# Reading the interface between a minibinder and TraJ

The target is TraJ, a regulator of IncF plasmid transfer in Escherichia coli: MYPMDRIQQKHARQIDLLENLTAVIQDYPNPACIRDETGKFIFCNTLFHESFLTQDQSAEKWLLSQRDFCELISVTEMEAYRNEHTHLNLVEDVFIQNRFWTISVQSFLNGHRNIILWQFYDAAHVRHKDSYNQKTIVSDDIRNIIRKGK

The starting design is a 69-residue minibinder: MTEEEEKEFEKRAKEYVEELKEKYGAENLINAMSYLKVHFQELLLKQGKPFEEAFEEAKERLDAVLAEN

In silico complex, binder last:
């Protein structure tokens, strides 16, 4: 038991989860970002920038400018932080840039601190499926990202 | 969060947001109250910090974001 765990830990330490996740989501076909536990944006992928940010705008200021975003997403962030093994915390029907989005919020342990992945899905696409299918689809995307990074 | 804590937070947060409007402009503070409330609730309820410490840290987080370009 311990020898296998130590070998797996050694391999995991050689694979930087943040670096791998960032590389995999950079061209992911939905807007996505990574935040730390204090809410700072560590990384925003290509579609996040193209869809949401104006020239030179920080993601933190962008978030602060969203009408209803902070209240809803912060509750979901608190749940994702507390439930690290529950994969799908969805915030449905968030209005951003004249469109409604469903936002997946999940946390991952990177060293001794959590990082928090946000993925943005067109609410019309996700809403037409039941809650279980919505959670399964988002979870499969994240699992595929992590598997590719190994 | 108690009703009394919420009322005290809202009163003091409004005062702080008014101070920040002079520094950063009112248009940049549309969500300031919501931002403060969410961060205050995290610090108070999830991290277990005392009211004053949670409130001060929430203010510091908001000011830091507003200071970015």
């Amino acid at each position: 038991m311990y020898p296998m765990d130590r070998i797996q830990q050694k391999h995991a330490r050689q694979i930087d989860l943040l670096e791998n996740l960032t590389a995999v989501i950079q061209d992911y076909p939905n807007p996505a970002c990574i935040r730390d536990e204090t809410g700072k944006f560590i990384f925003c992928n290509t579609l996040f920038h193209e869809s949401f940010l104006t020239q030179d705008q920080s993601a933190e200021k962008w978030l602060l400018s969203q009408r209803d975003f902070c209240e809803l997403i912060s509750v979901t962030e608190m749940e994702a932080y507390r439930n690290e093994h529950t994969h799908l915390n969805l915030v449905e029907d968030v209005f951003i840039q004249n469109r409604f989005w469903t936002i997946s919020v999940q946390s991952f342990l990177n060293g001794h601190r959590n990082i928090i992945l946000w993925q943005f899905y067109d609410a019309a696409h996700v809403r037409h499926k039941d809650s279980y299918n919505q959670k399964t689809i988002v979870s499969d995307d994240i699992r595929n990202i992590i598997r590719k990074g190994k | 969060m108690t009703e009394e804590e919420e009322k005290e937070f809202e009163k003091r947060a409004k005062e702080y947001v008014e101070e920040l409007k002079e520094k950063y402009g009112a248009e940049n503070l549309i969500n300031a109250m919501s931002y403060l409330k969410v961060h205050f609730q995290e610090l108070l309820l999830k991290q277990g910090k005392p009211f004053e410490e949670a409130f001060e840290e929430a203010k510091e987080r908001l000011d830091a974001v507003l200071a970015e370009n």

Nothing here rests on measurement; every structure and outcome is computed.

The target's site combines helical residues, including Glu60, Lys61, Leu64, Ser74, Met78 and Tyr81, with loop residues such as Glu37, Thr38, Ser58 and Arg67. Each mutant is built from the running best and compared with it. Replacements are always in the binder.

## Asn28→Ile

Does Asn28→Ile disrupt the predicted association? No, it promotes it. This loop asparagine only grazes target Leu64, whereas isoleucine rests against target Lys61, whose hydrocarbon stem may suit it. The mutant becomes the running best.

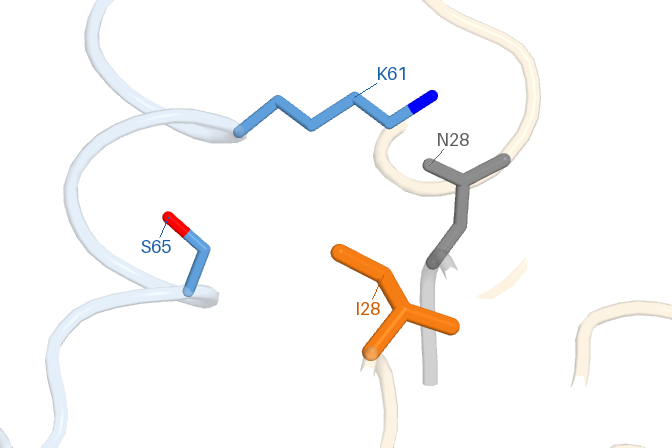
Asn28→Ile near target Lys61 and Ser65, with the old side chain gray, the new one orange and target residues blue. Only one of the repeated predictions is pictured each time, with dashes for its possible hydrogen bonds; the description keeps to bonds found in a majority of the models.

## Lys46→Ile

Is the modelled interaction reinforced by Lys46→Ile? No, it is undermined. In helix 2, lysine forms a salt bridge with target Glu37 and leans on Tyr81. Isoleucine touches target Met78, Tyr81 and Arg82, apparently too little to repay the lost bridge and the packing lost at binder Leu66 and Asn69.

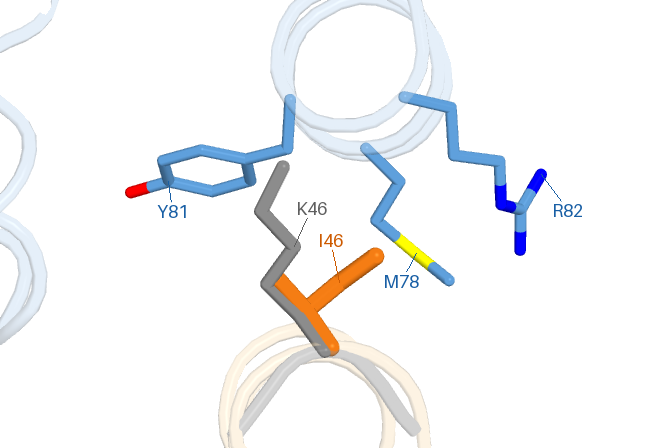
Lys46→Ile near target Met78, Tyr81 and Arg82, with the old binder laid onto the new pose.

## Leu45→Ile

How does predicted binding shift, if at all, with Leu45→Ile? It hardly moves. Neither side chain makes lasting target contact from this helix 2 position, and leucine stays.

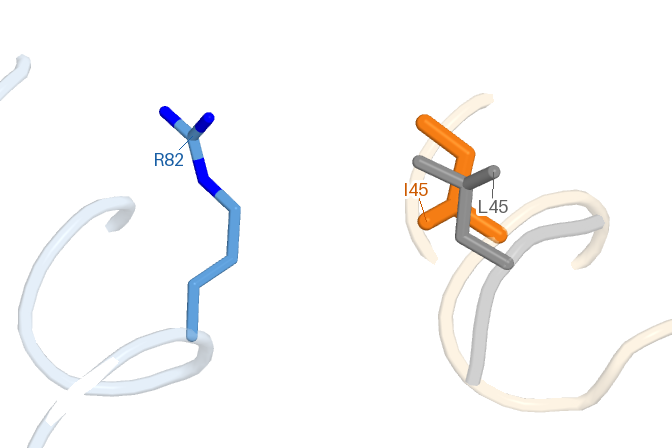
Leu45→Ile near target Arg82.

## Arg61→Ser

Is it true that Arg61→Ser would impair recognition? Yes, predicted recognition suffers severely, and no reliable pose emerges. Arginine reaches from helix 3 to lie against target Thr38, and serine is probably too short to do so.

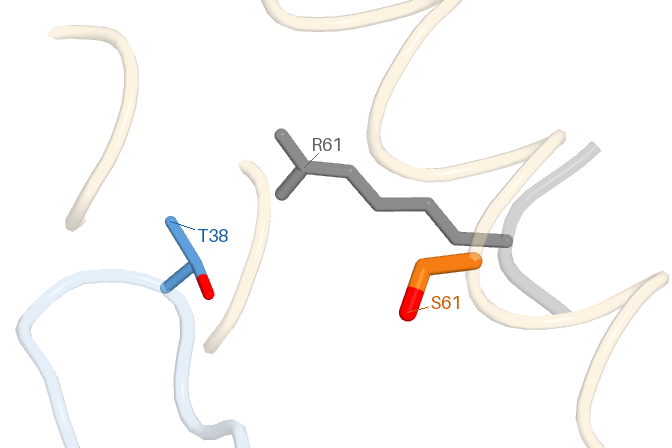
Arg61→Ser near target Thr38.

## Ala26→Ser and Lys46→Phe

Where do Ala26→Ser and Lys46→Phe together land relative to the running best? Far below it, with no dependable predicted pose. Loop residue Ala26 has no regular target contact, while phenylalanine gives up the salt bridge to target Glu37 and adds bulk. That makes position 46 the likelier cause, though neither replacement is tested alone.

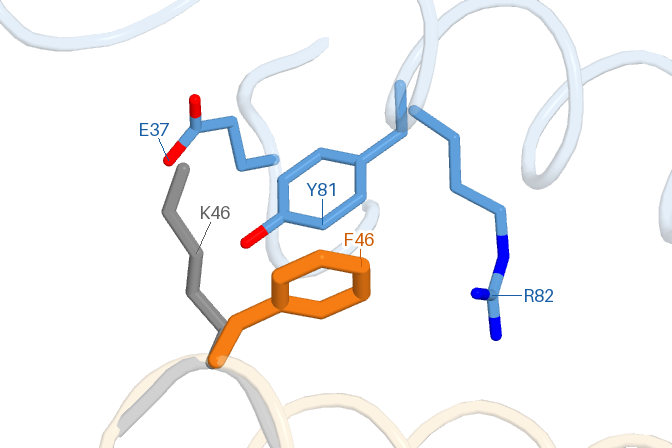
Lys46→Phe near target Glu37, Tyr81 and Arg82, laid onto the earlier pose.

## Glu68→Asp and Asn69→Glu

Would Glu68→Asp with Asn69→Glu tighten or loosen the modelled grip? Loosen it greatly, leaving the placement uncertain. These tail residues hydrogen-bond with target Asp56, Ser58 and Lys61. Aspartate shortens the reach toward Ser58, and the new glutamate adds negative charge near Asp56; either could hurt.

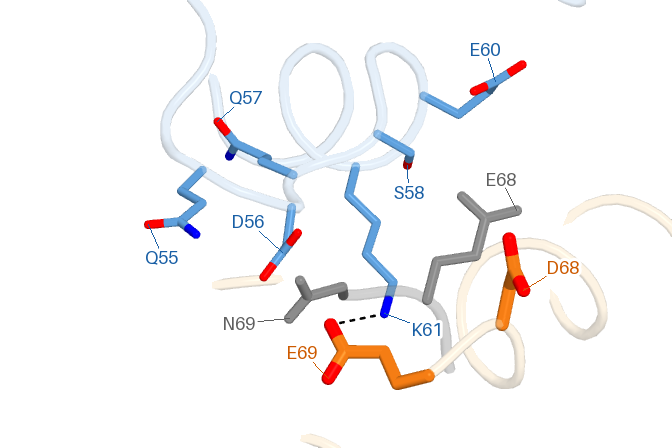
Glu68→Asp and Asn69→Glu near target Asp56, Ser58, Glu60 and Lys61.

## Gln41→Glu and Leu62→Ala

Do Gln41→Glu and Leu62→Ala disrupt the predicted association? Yes, badly, and no convincing pose remains. Gln41, in helix 2, has no steady target contact, but Leu62, in helix 3, nestles against target Leu64. Shrinking that hydrophobic side chain is a plausible cause, although the pair cannot be separated.

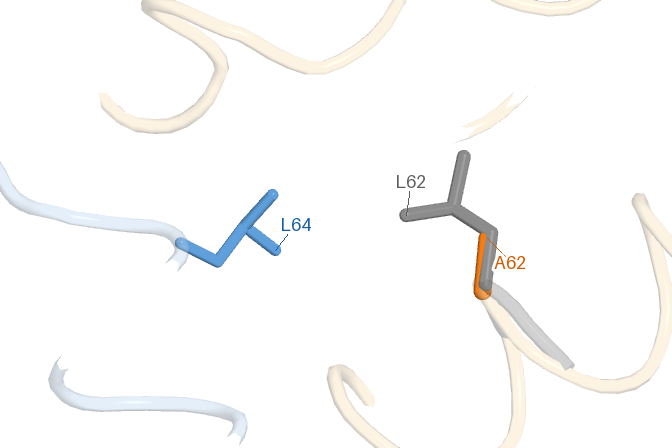
Leu62→Ala near target Leu64, laid onto the earlier pose.

## Val65→Ile

Is the interaction likely to be reinforced by Val65→Ile? No, it is predicted to weaken. Both side chains sit against target Glu60 and Lys61, but binder Glu68 and Asn69 lose contacts with target Ser58 and Asp56. The extra carbon in helix 3 may nudge the tail away.

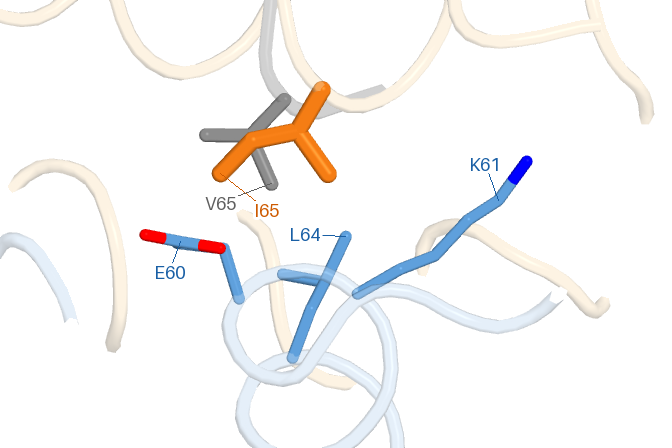
Val65→Ile near target Glu60, Lys61 and Leu64.

## Asn31→Phe

Which way does predicted binding move with Asn31→Phe? Sharply downward, with no trustworthy pose. This loop asparagine hydrogen-bonds to the backbone of target Leu64 and Gln66. A phenyl ring cannot make those bonds and may crowd the spot.

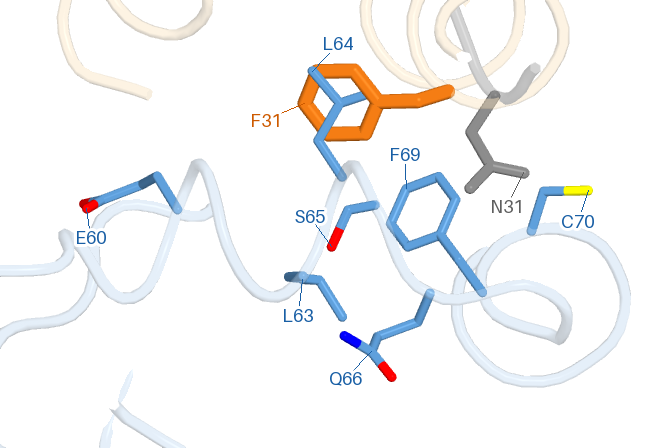
Asn31→Phe near target Leu64, Ser65 and Gln66, laid onto the earlier pose.

## Asn31→Glu and Lys46→Ile

Would Asn31→Glu with Lys46→Ile impair recognition? Yes, predicted recognition falls steeply and the pose becomes unreliable. Lys46→Ile alone costs less, so glutamate appears to add harm. Unlike asparagine, it cannot donate hydrogen bonds to the target's backbone.

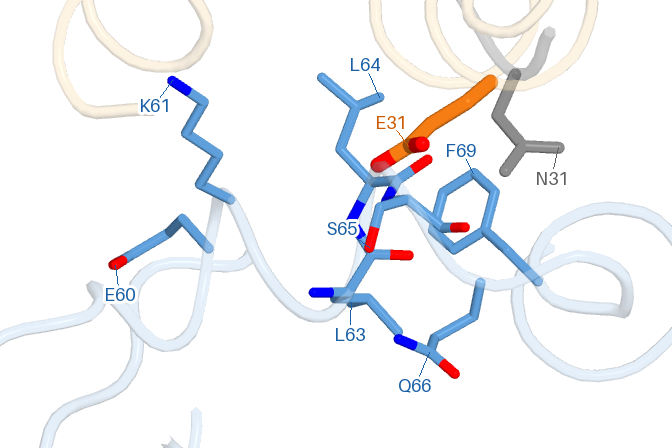
Asn31→Glu near target Leu64, Ser65 and Gln66, laid onto the earlier pose.

## Asn31→His and Leu45→Ser

Where does the mutant with Asn31→His and Leu45→Ser land? Far below the running best, with no settled predicted pose. Histidine can hydrogen-bond, but its ring may not fit the target backbone as asparagine does. Leu45 has no steady target contact, yet serine could contribute by destabilizing its helix.

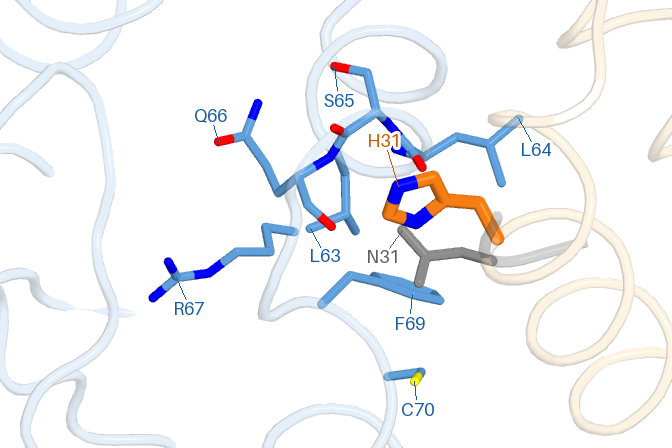
Asn31→His near target Leu64, Gln66 and Arg67, laid onto the earlier pose.

## Glu42→Leu and Lys46→Ile

Would Glu42→Leu with Lys46→Ile tighten or loosen the modelled grip? Tighten it, and both are carried forward. Glu42 only brushes target Glu37, a like charge. Leucine instead packs against target Thr38, Met78 and Tyr81, while Ile46, one helical turn away, meets Glu37, Met78 and Tyr81.

The pose shifts: binder Tyr35, His39 and Gln41 gain contacts with target Leu63, Gly39 and Ser74, respectively, while the tail loses some. Since Lys46→Ile alone is unfavorable, Leu42 makes the difference here, perhaps by completing a hydrophobic patch worth more than the salt bridge.

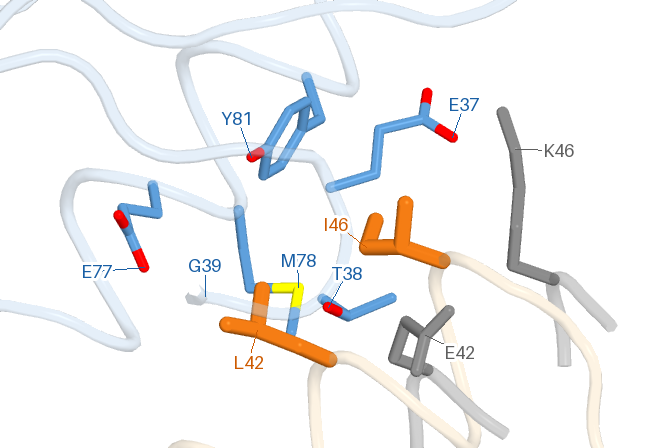
Glu42→Leu and Lys46→Ile near target Glu37, Thr38, Met78 and Tyr81.

## Asn31→Glu and Gln41→Phe

Do Asn31→Glu and Gln41→Phe disrupt the predicted association? Yes, severely, leaving no credible pose. Asn31 now bonds to the backbone of target Leu64 and Ser65, and Gln41 to target Ser74. Both replacements remove hydrogen-bond donors, so either may be responsible.

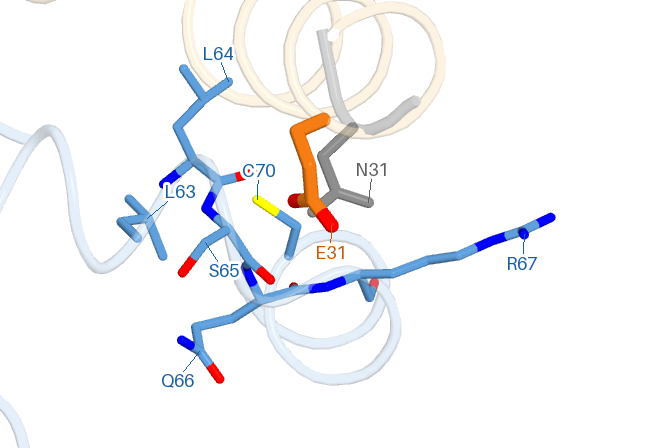
Asn31→Glu near target Leu64, Ser65 and Arg67, laid onto the earlier pose.

## Gln47→Gly

Is the modelled interaction reinforced by Gln47→Gly? Yes, and this mutant becomes the running best. Glutamine in helix 2 presses on target Thr38, which glycine scarcely reaches. Binder Glu68 gains a hydrogen bond to the target's Ser58 backbone, but Gln41 loses its bond to target Ser74 and Leu42 its contact with target Tyr81. These exchanges do not clearly explain the gain.

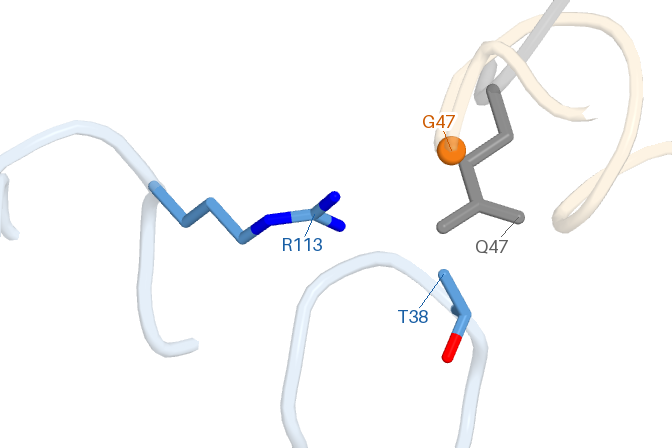
Gln47→Gly near target Thr38 and Arg113.

## Ile28→Asn and Gln41→Glu

How does predicted binding shift with Ile28→Asn and Gln41→Glu? Upward, and both are kept. Ile28 by now only skims target Lys61, so restoring asparagine sacrifices little. Glu41 lightly touches target Ser74 and Met78, where glutamine had no steady contact, and binder Asn31 gains packing against target Arg67. Neither replacement can claim the credit alone.

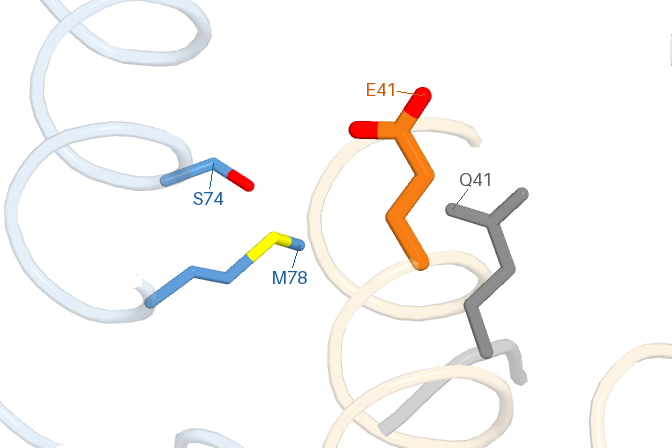
Gln41→Glu near target Ser74 and Met78.

## Ile30→Tyr

Is it true that Ile30→Tyr would impair recognition? No, predicted recognition stays about level. Tyrosine lies against target Arg67, which the loop isoleucine barely reaches, but the added contact brings no clear benefit. Isoleucine stays.

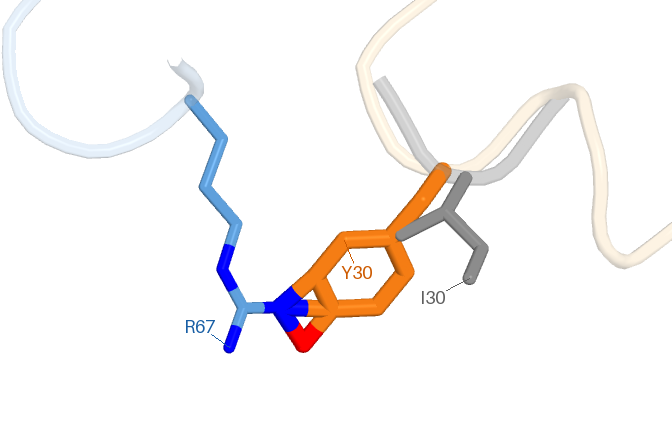
Ile30→Tyr near target Arg67.

## Asn31→Gln and Tyr35→Ala

Where do Asn31→Gln and Tyr35→Ala land relative to the running best? Far below it, without a firm predicted pose. Glutamine keeps the amide but may overshoot the target backbone, while alanine removes the helix 2 ring covering target Leu63 and Leu64. Either change could account for the drop.

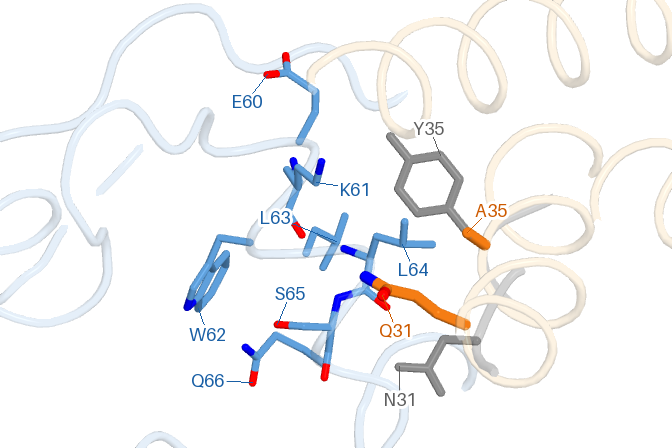
Asn31→Gln and Tyr35→Ala near target Leu63, Leu64 and Ser65, laid onto the earlier pose.

## The resulting design

The overall best carries Gln41→Glu, Glu42→Leu, Lys46→Ile and Gln47→Gly, with position 28 back to asparagine. It is predicted to bind far better than the start, through a confidently modelled interface.

Its sequence is: MTEEEEKEFEKRAKEYVEELKEKYGAENLINAMSYLKVHFELLLLIGGKPFEEAFEEAKERLDAVLAEN

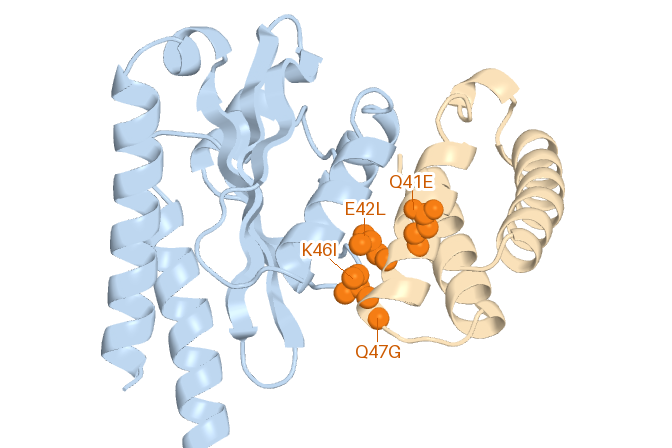
The final complex, with the target pale blue, the binder pale orange and side chains differing from the start as orange spheres.

## What TraJ wants from a binder

The predictions favor two hydrophobic patches. Binder Tyr35, Val65 and Leu66 gather around target Leu64, while binder Leu42, Leu45 and Ile46 cover target Met78, with Ile46 also reaching Tyr81.

They also favor precise polar contacts: asparagine at binder position 31 for the target's Leu64–Ser65 backbone, the long Arg61 for hydrogen bonds to target Thr38, and Glu68 for target Ser58. Glycine is preferred over glutamine at binder position 47, while positions 30 and 45 tolerate the single replacements tried.

In the binder, the predictions argue against replacing Asn31, shortening Arg61, enlarging Val65, or trading Lys46 for isoleucine without Leu42 beside it. Trimming Tyr35 or Leu62 and altering the tail also look risky, though that evidence comes only from paired replacements.